# Reading an Acidic Surface: Nanobody Mutations Against a DUF3806 Protein

The target is a DUF3806 domain-containing protein from Micrococcaceae. The binder, a nanobody, covers a surface rich in acid: E77, E80, D87, E90, E102 and E106 all lie there, with greasy L39, V75, F84 and F86 among them. Everything below, poses and outcomes alike, is computed; nothing has been measured in a lab.

Target sequence: MARRDTQVFYPSYQGLVTKLLDRSWTVDDGMDADQLQQLVESSIAAEQLQTRGLDATFQAIAPLALQEFYLALGVSEMMETNHFFFDPDELEVRDDMVMFVEDADESTVWGVPIDQTSLPDPIAFRRTVGADEPDHAGTWETTEMTVSELITDILTWNYSEDDVD

Starting binder: QVQLVETGGGLVQAGGSLRLSCATSGFTFPPRKQGWYRQAPGKERELVASIIRNGLIVYADSVKGRFTISRDNAKNTISLEMNSLKPDDTAVYYCNIRLSISRREQNWGQGTQVTVSS

Predicted structure:
Amino acid sequence: MARRDTQVFYPSYQGLVTKLLDRSWTVDDGMDADQLQQLVESSIAAEQLQTRGLDATFQAIAPLALQEFYLALGVSEMMETNHFFFDPDELEVRDDMVMFVEDADESTVWGVPIDQTSLPDPIAFRRTVGADEPDHAGTWETTEMTVSELITDILTWNYSEDDVD
Amino acid sequence: QVQLVETGGGLVQAGGSLRLSCATSGFTFPPRKQGWYRQAPGKERELVASIIRNGLIVYADSVKGRFTISRDNAKNTISLEMNSLKPDDTAVYYCNIRLSISRREQNWGQGTQVTVSS
């Protein structure tokens, strides 16, 4: 059970290590499942949802595609290159979006609607913040990619400008 | 005011060891994330090792097995024990601390030079 026999996205994430870093994936690239659950349930998002009287469990905050990203790659250097994936305890809700990655300038952040986290691989949204509108609720727009597609796209972009490794 | 002071850099022969230390002050412990970064001439600054608040540690692939990051909460100090040093490890090493989720609010030390000669 703690096994990955039914993992949907995990093998694809493991494959990114070989494809982008030209090395084998190892178990040390990912997080332990119990540790991941503890971190998400102690996150900023969990505190925010608890304060609102909403479901703040691991499953209510992180969709499966994001959970499997942390399980496969959450202790790898891929977490912090030209894009900064939030550590699980840093997951945060803003405008009813669970934010999970941002670019290096913090000018764009990506998230998923909190009411869609029960879907395995929901569509990701982005918010680009100009200097003048940091709190504008209407600035979220669809990426037209799912969480797993967005993560793959970001990581592929991050390693395409420099030599592998 | 947050202050970070790196010490322990220097010149060392390949295969040797150094221990870097970062004394921190001016913030309420614990920070969200702390770590060591390095920048070699002509390259972008890169992660070497980091510790998040709960103790989870991430290492760059290039240093795994050779470098060890540690934290002393009583002294507000983070350290980087560097063993089996290679000329490719030559860089300015920076201590970094982040108090919030925002990367723009990171705090950097002045850096300490590590030079590994063959």

Residues are numbered sequentially along each chain. In the starting model, binder K33 in CDR1 pairs with target E80 and D87. In CDR3, R98 pairs with E90 and R103 with E102, while I101 packs against F86 and E90. The CDR2 loop lies near L39 and V75. The starting design is the first parent.

## Trial 1: I52L/R98T

Problem: Can CDR2 and CDR3 each take a new side chain? I52 makes only light contact with target L39, D87 and D89, while R98 forms a salt bridge with E90.

Solution: The pair is predicted to be deleterious, and the parent stays. The model finds no reliable placement for the variant. Threonine has no charge to offer E90, which may contribute, but the two mutations are not separated.

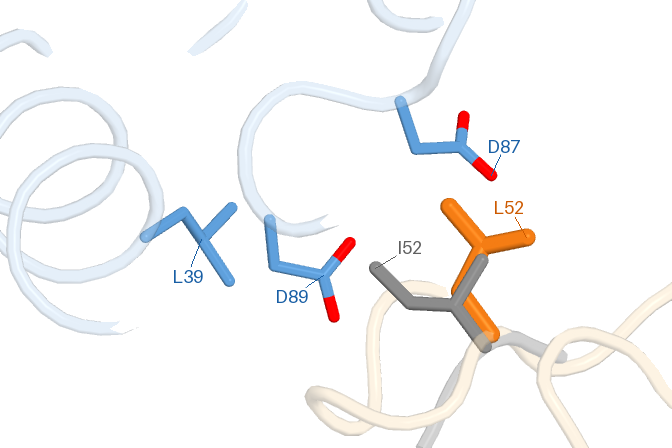
I52L beside target L39, D87 and D89, laid onto the parent's pose (old side chain gray, new orange, target blue). In every panel, a dashed line is a polar contact in that particular model; the description keeps to bonds found in a majority of the models.

## Trial 2: N54F/S102I

Problem: What happens when two polar loop residues become hydrophobic? N54 packs on target L39, and S102 hydrogen-bonds to E106.

Solution: Predicted affinity decreases, so the parent is kept. No dependable pose emerges. Isoleucine cannot replace the serine's hydrogen bond to E106, a plausible part of the loss, though N54F may matter too.

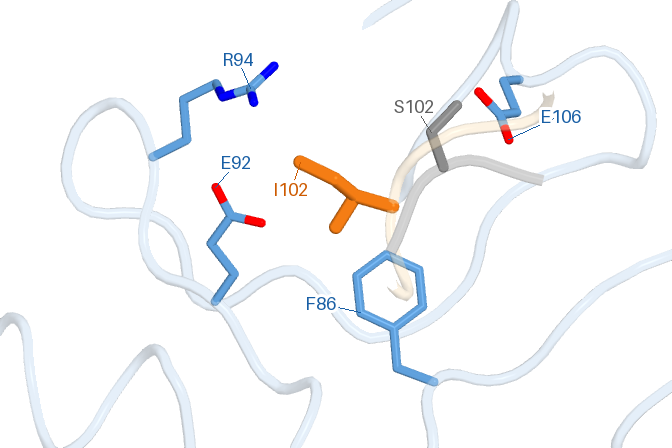
S102I near target F86, E92, R94 and E106, laid onto the parent's pose.

## Trial 3: I101A/S102P

Problem: Can the middle of CDR3 be trimmed and stiffened? I101 packs on target F86 and E90; its neighbor S102 hydrogen-bonds to E106.

Solution: A predicted loss, and the parent remains. The variant's position is uncertain. Alanine offers less surface for packing and proline lacks the serine's hydroxyl, so either change could hurt.

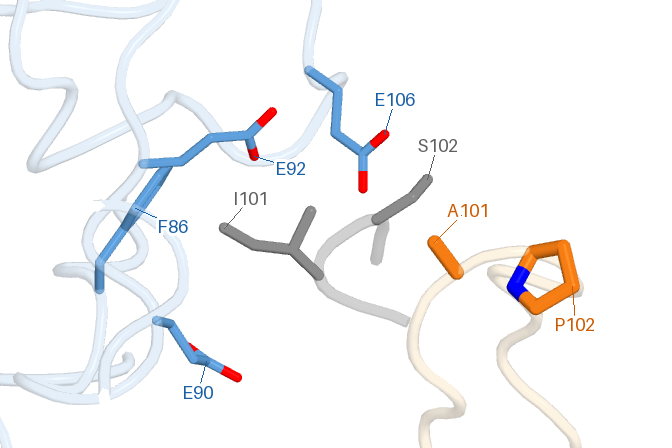
I101A and S102P near target F86, E90, E92 and E106, laid onto the parent's pose.

## Trial 4: I52M/I101W

Problem: Does a large aromatic side chain suit CDR3, with methionine in CDR2? I52 lightly touches target L39, D87 and D89, and I101 packs on F86 and E90.

Solution: The modelled interaction gets weaker, leaving the parent in place. Again the model commits to no pose. Tryptophan's bulk may be hard to fit here, but I52M came with it and the cause stays open.

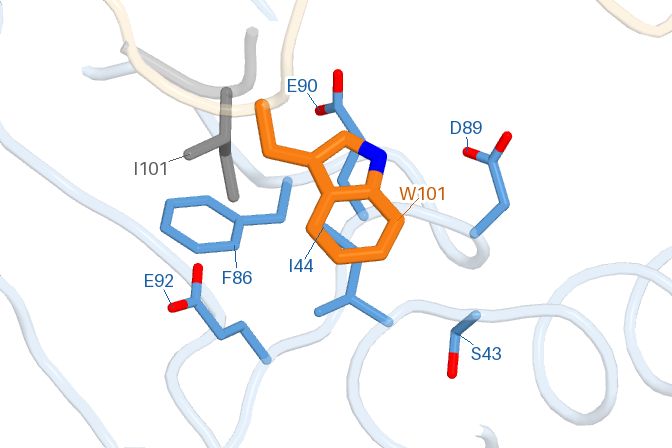
I101W near target S43, I44, F86, D89, E90 and E92, laid onto the parent's pose.

## Trial 5: I52F

Problem: How does position 52 respond to an aromatic ring when nothing else changes? I52 has only light contact with target L39, D87 and D89.

Solution: The mutation is predicted to diminish binding, and the parent is unchanged. This time the effect belongs to position 52 alone. Phenylalanine is larger than isoleucine and may crowd the site, though no trustworthy pose exists to show it.

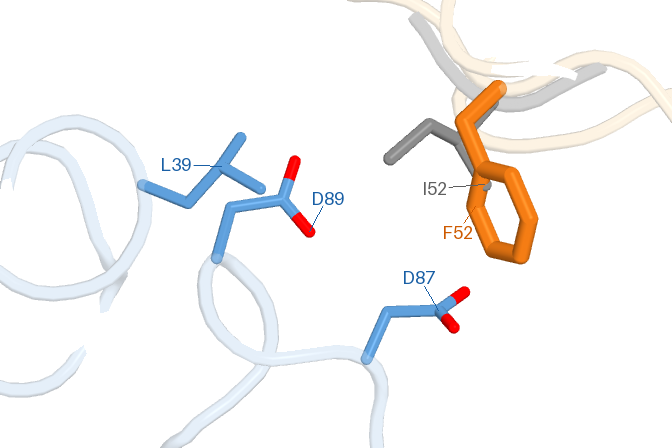
I52F near target L39, D87 and D89, laid onto the parent's pose.

## Trial 6: N54D/R104S

Problem: What if CDR2 gains a negative charge while CDR3 loses a positive one? N54 packs on target L39. R104 packs on E106, its side chain hydrogen-bonds to the backbone of D105, and its own backbone hydrogen-bonds to E106.

Solution: Predicted affinity decreases, and the parent holds. The pose is unresolved. Both mutations make the binder more negative against an acidic surface, a likely handicap, but their shares cannot be told apart.

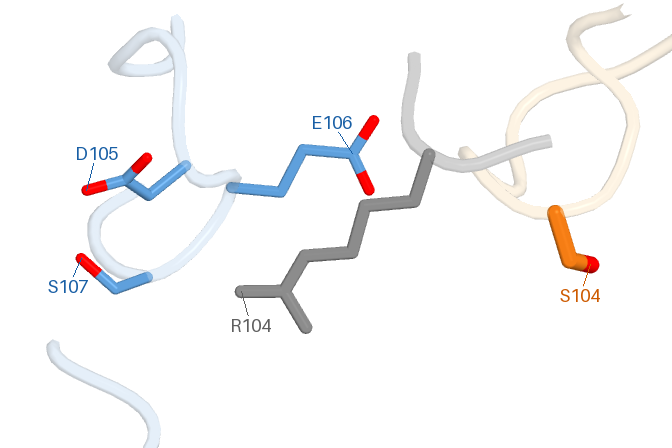
R104S near target D105, E106 and S107, laid onto the parent's pose.

## Trial 7: I101G/R103Q

Problem: Can CDR3 give up a greasy side chain and a charge together? I101 packs on target F86 and E90. R103 packs on F84, pairs with E102 and makes a backbone hydrogen bond to E106.

Solution: A large predicted gain makes this variant the new parent. The pose shifts: G101 makes only light contacts, Q103 packs on E102 and E106, and S102 loses its hydrogen bond to E106. Elsewhere, R32 now forms a salt bridge with D89 and I52 packs on D87. The new charge pair at R32 may help offset the one lost at 103, but the two mutations cannot be credited separately.

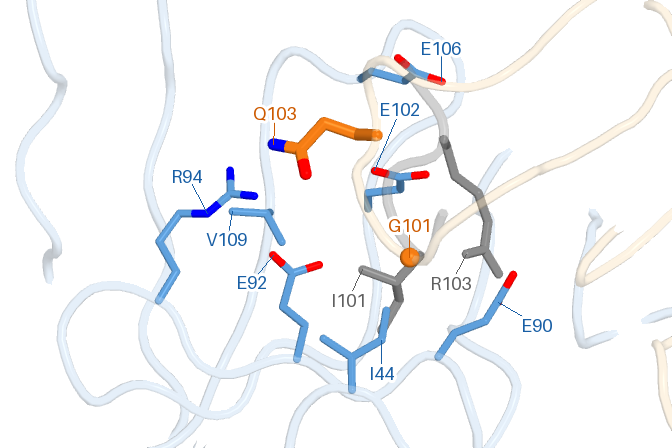
I101G and R103Q near target I44, E90, E92, R94, E102, E106 and V109, with the old binder laid onto the new pose.

## Trial 8: K33L/L56N

Problem: Can CDR1 do without its lysine while CDR2 becomes more polar? In the new parent, K33 forms salt bridges with target E80 and D87, and L56 packs on M31.

Solution: Binding is predicted to fall sharply, and the parent stays. No convincing pose is found. Leucine cannot pair with the two acids, and asparagine is a poorer match for greasy M31; either could contribute.

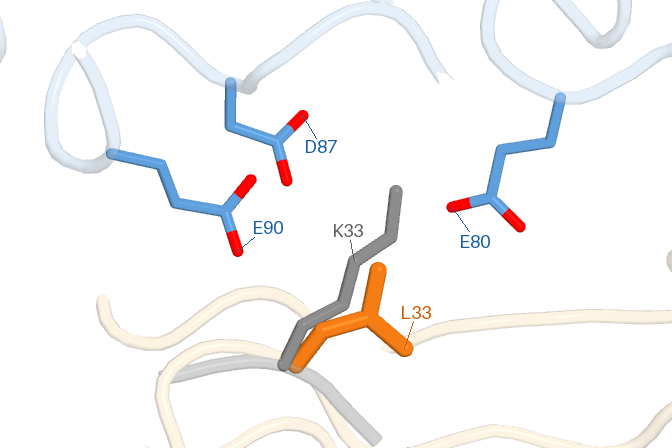
K33L near target E80, D87 and E90, laid onto the parent's pose.

## Trial 9: L56K

Problem: Would a positive charge work at position 56? L56 packs on target M31.

Solution: The mutation alone is predicted to be strongly deleterious, so the parent is retained. The model cannot place the variant with confidence. A charged lysine is probably a poor substitute for leucine against hydrophobic M31.

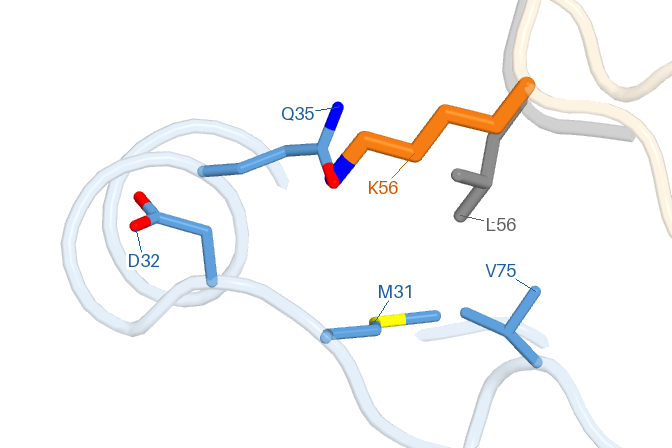
L56K near target M31, D32, Q35 and V75, laid onto the parent's pose.

## Trial 10: K33N/N54G

Problem: Can a neutral polar residue stand in for K33 while position 54 loses its side chain? K33 pairs with target E80 and D87, and N54 packs on L39.

Solution: The prediction is a large loss, and the parent is not replaced. The pose is again unclear. Asparagine carries no charge for the two acids, a likely weakness, while glycine gives up side-chain packing; the trial does not weigh one against the other.

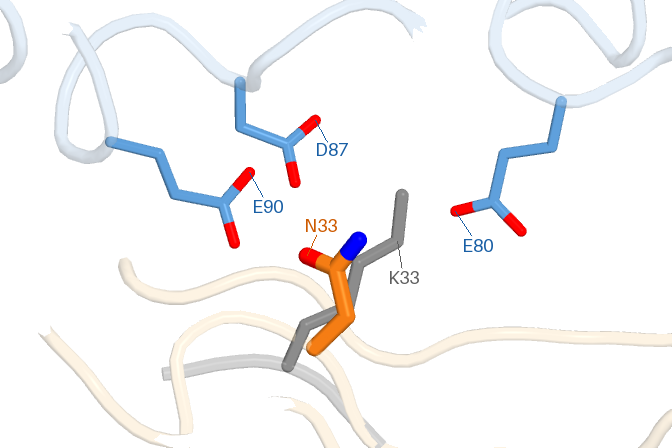
K33N near target E80, D87 and E90, laid onto the parent's pose.

## Trial 11: I52L/R98E

Problem: What does reversing the charge at position 98 do, with leucine at 52? I52 packs on target D87, and R98 forms a salt bridge with E90.

Solution: Predicted affinity decreases greatly, and the parent survives. No firm pose results. Glutamate would probably repel E90 where arginine attracts it, although I52L may add to the damage.

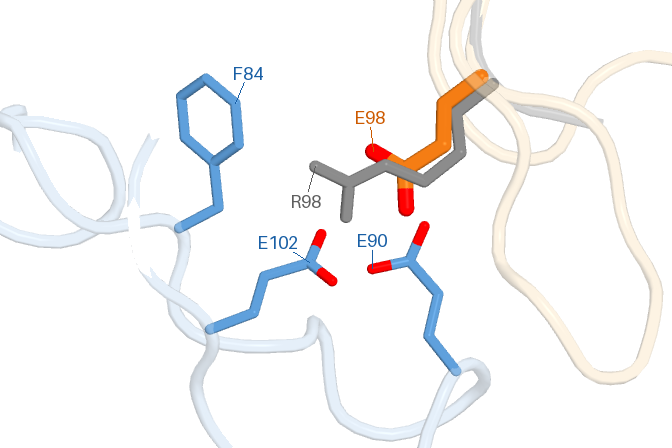
R98E near target F84, E90 and E102, laid onto the parent's pose.

## Trial 12: S100N/S102G

Problem: Do two lightly engaged serines in CDR3 matter? S100 grazes target I44 and E90, and S102 grazes E92.

Solution: The pair is predicted to boost binding and becomes the parent. N100 has no steady contact and G102 still only grazes E92. The visible change is next door: R104 forms a salt bridge with E102, while its backbone hydrogen bond to E106 and Q103's packing on E106 disappear. The new charge pair may explain the gain, which belongs to the two mutations jointly.

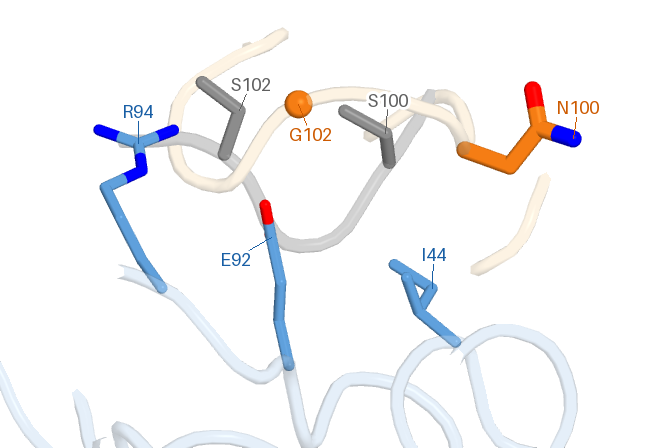
S100N and S102G near target I44, E92 and R94.

## Trial 13: R53S

Problem: Is an arginine useful at position 53 in CDR2? In the current parent, R53 only brushes target D89.

Solution: The modelled interaction gets stronger, and R53S joins the parent. S53 hydrogen-bonds to D89, and R32 now packs on that same residue. R104 packs on E90 and gains a backbone hydrogen bond to E92, while L56 loses its packing on M31. A small polar side chain seems to suit D89 better than a long one that hardly engages it.

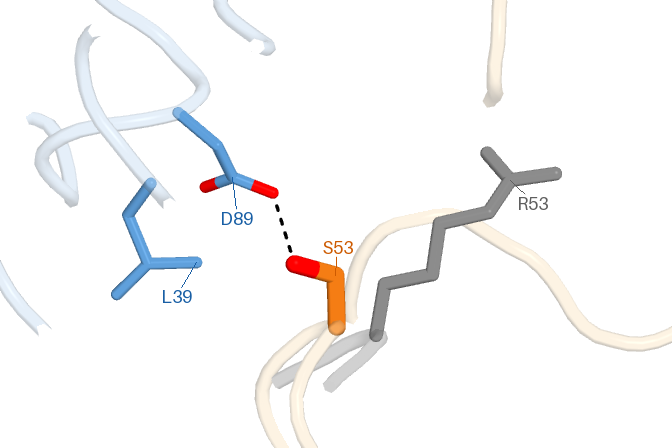
R53S near target L39 and D89.

## Trial 14: S53R/R98I

Problem: What if arginine returns to position 53 while position 98 turns greasy? S53 hydrogen-bonds to target D89, and R98 now forms salt bridges with both E80 and E90.

Solution: A severe predicted loss leaves the parent as it was. The variant has no settled pose. Isoleucine cannot pair with either acid, which probably costs a good deal, but the return of R53 is mixed into the result.

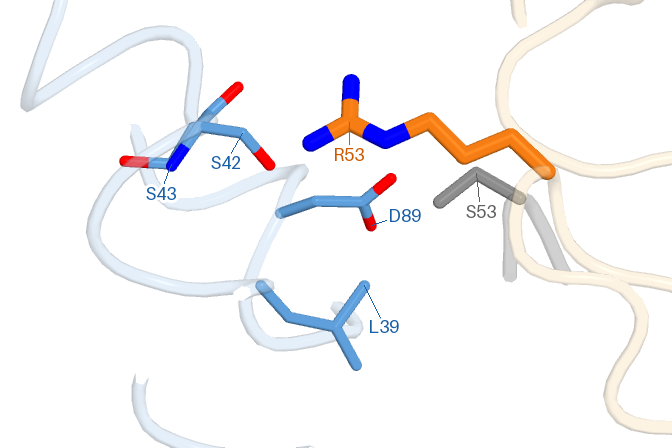
S53R near target L39, S42, S43 and D89, laid onto the parent's pose.

## Trial 15: R98L

Problem: What does position 98 do when a hydrophobic residue is tried there alone? R98 pairs with target E80 and E90.

Solution: The single mutation is predicted to be highly deleterious, and the parent is kept. The binder adopts a different pose, with L98 packing on S76 and E77. That packing apparently does not make up for two lost salt bridges.

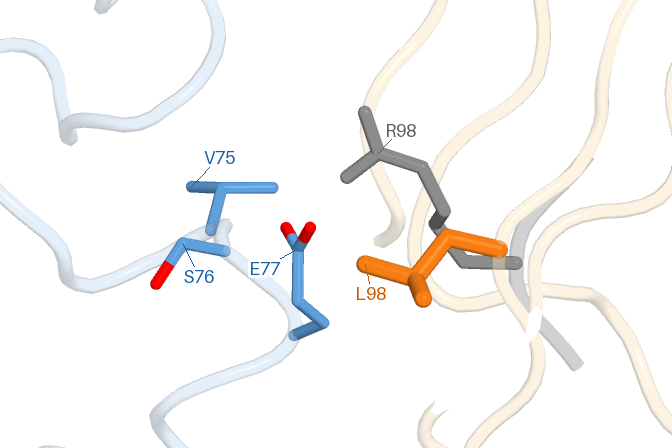
R98L near target V75, S76 and E77, with the old binder laid onto the new pose.

## Trial 16: R98N

Problem: Is polarity without charge enough at position 98? R98 forms salt bridges with target E80 and E90.

Solution: Binding is predicted to weaken, so the parent stands. N98 keeps a hydrogen bond to E90, but the pose shifts: R32 pairs with E47 and no longer packs on D89, and R104 trades its packing on F86 and E90 for F84. One neutral hydrogen bond is probably a weak replacement for two charge pairs.

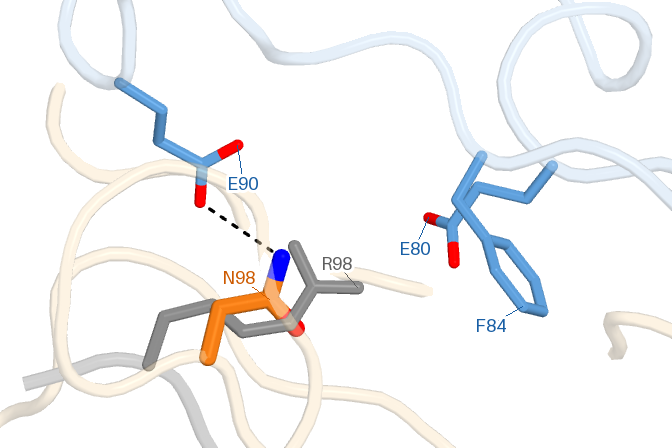
R98N near target E80, F84 and E90.

## The best design

The overall best is the parent set by R53S, which also carries S100N, I101G, S102G and R103Q. It is predicted to bind far better than the starting design.

Final binder: QVQLVETGGGLVQAGGSLRLSCATSGFTFPPRKQGWYRQAPGKERELVASIISNGLIVYADSVKGRFTISRDNAKNTISLEMNSLKPDDTAVYYCNIRLNGGQREQNWGQGTQVTVSS

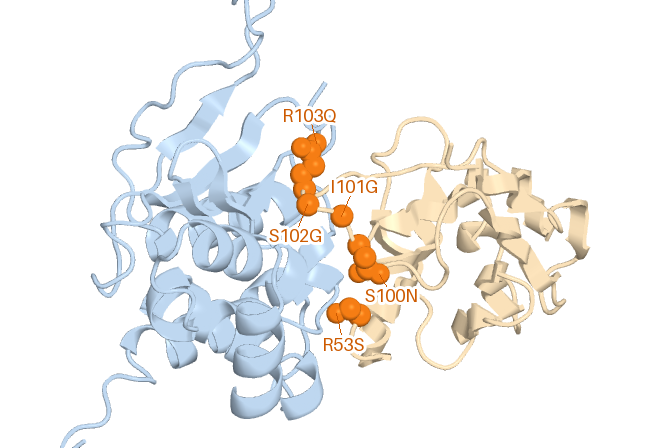
The whole final complex, target pale blue and binder pale orange, with the side chains that differ from the start as orange spheres.

## What this target wants from a binder

The predictions favor positive charge placed against the target's acids. Position 98 is the clearest case: threonine, glutamate, isoleucine, leucine and asparagine all fare worse than arginine, the last two as single mutations. In the final model R98 pairs with E80 and E90, R32 with D89, and R104 with E90 and E102. K33 pairs with E80 and D87, and both neutral replacements lose badly, though each came with a second mutation.

Charge does not help everywhere. Position 56 favors leucine over lysine, and position 53 favors serine, which hydrogen-bonds to D89, over an arginine that hardly touches it. Position 52 is best left as isoleucine: phenylalanine alone is worse, and leucine and methionine lose in combinations. N54 also looks worth keeping, but its replacements were never tested alone.

In the middle of CDR3, the predictions favor glycine at 101 with glutamine at 103, and asparagine at 100 with glycine at 102. Each pair is supported only as a pair. What to avoid is clearer: giving up the arginine at 98, and, more tentatively, adding negative charge to a binder that faces so many acids.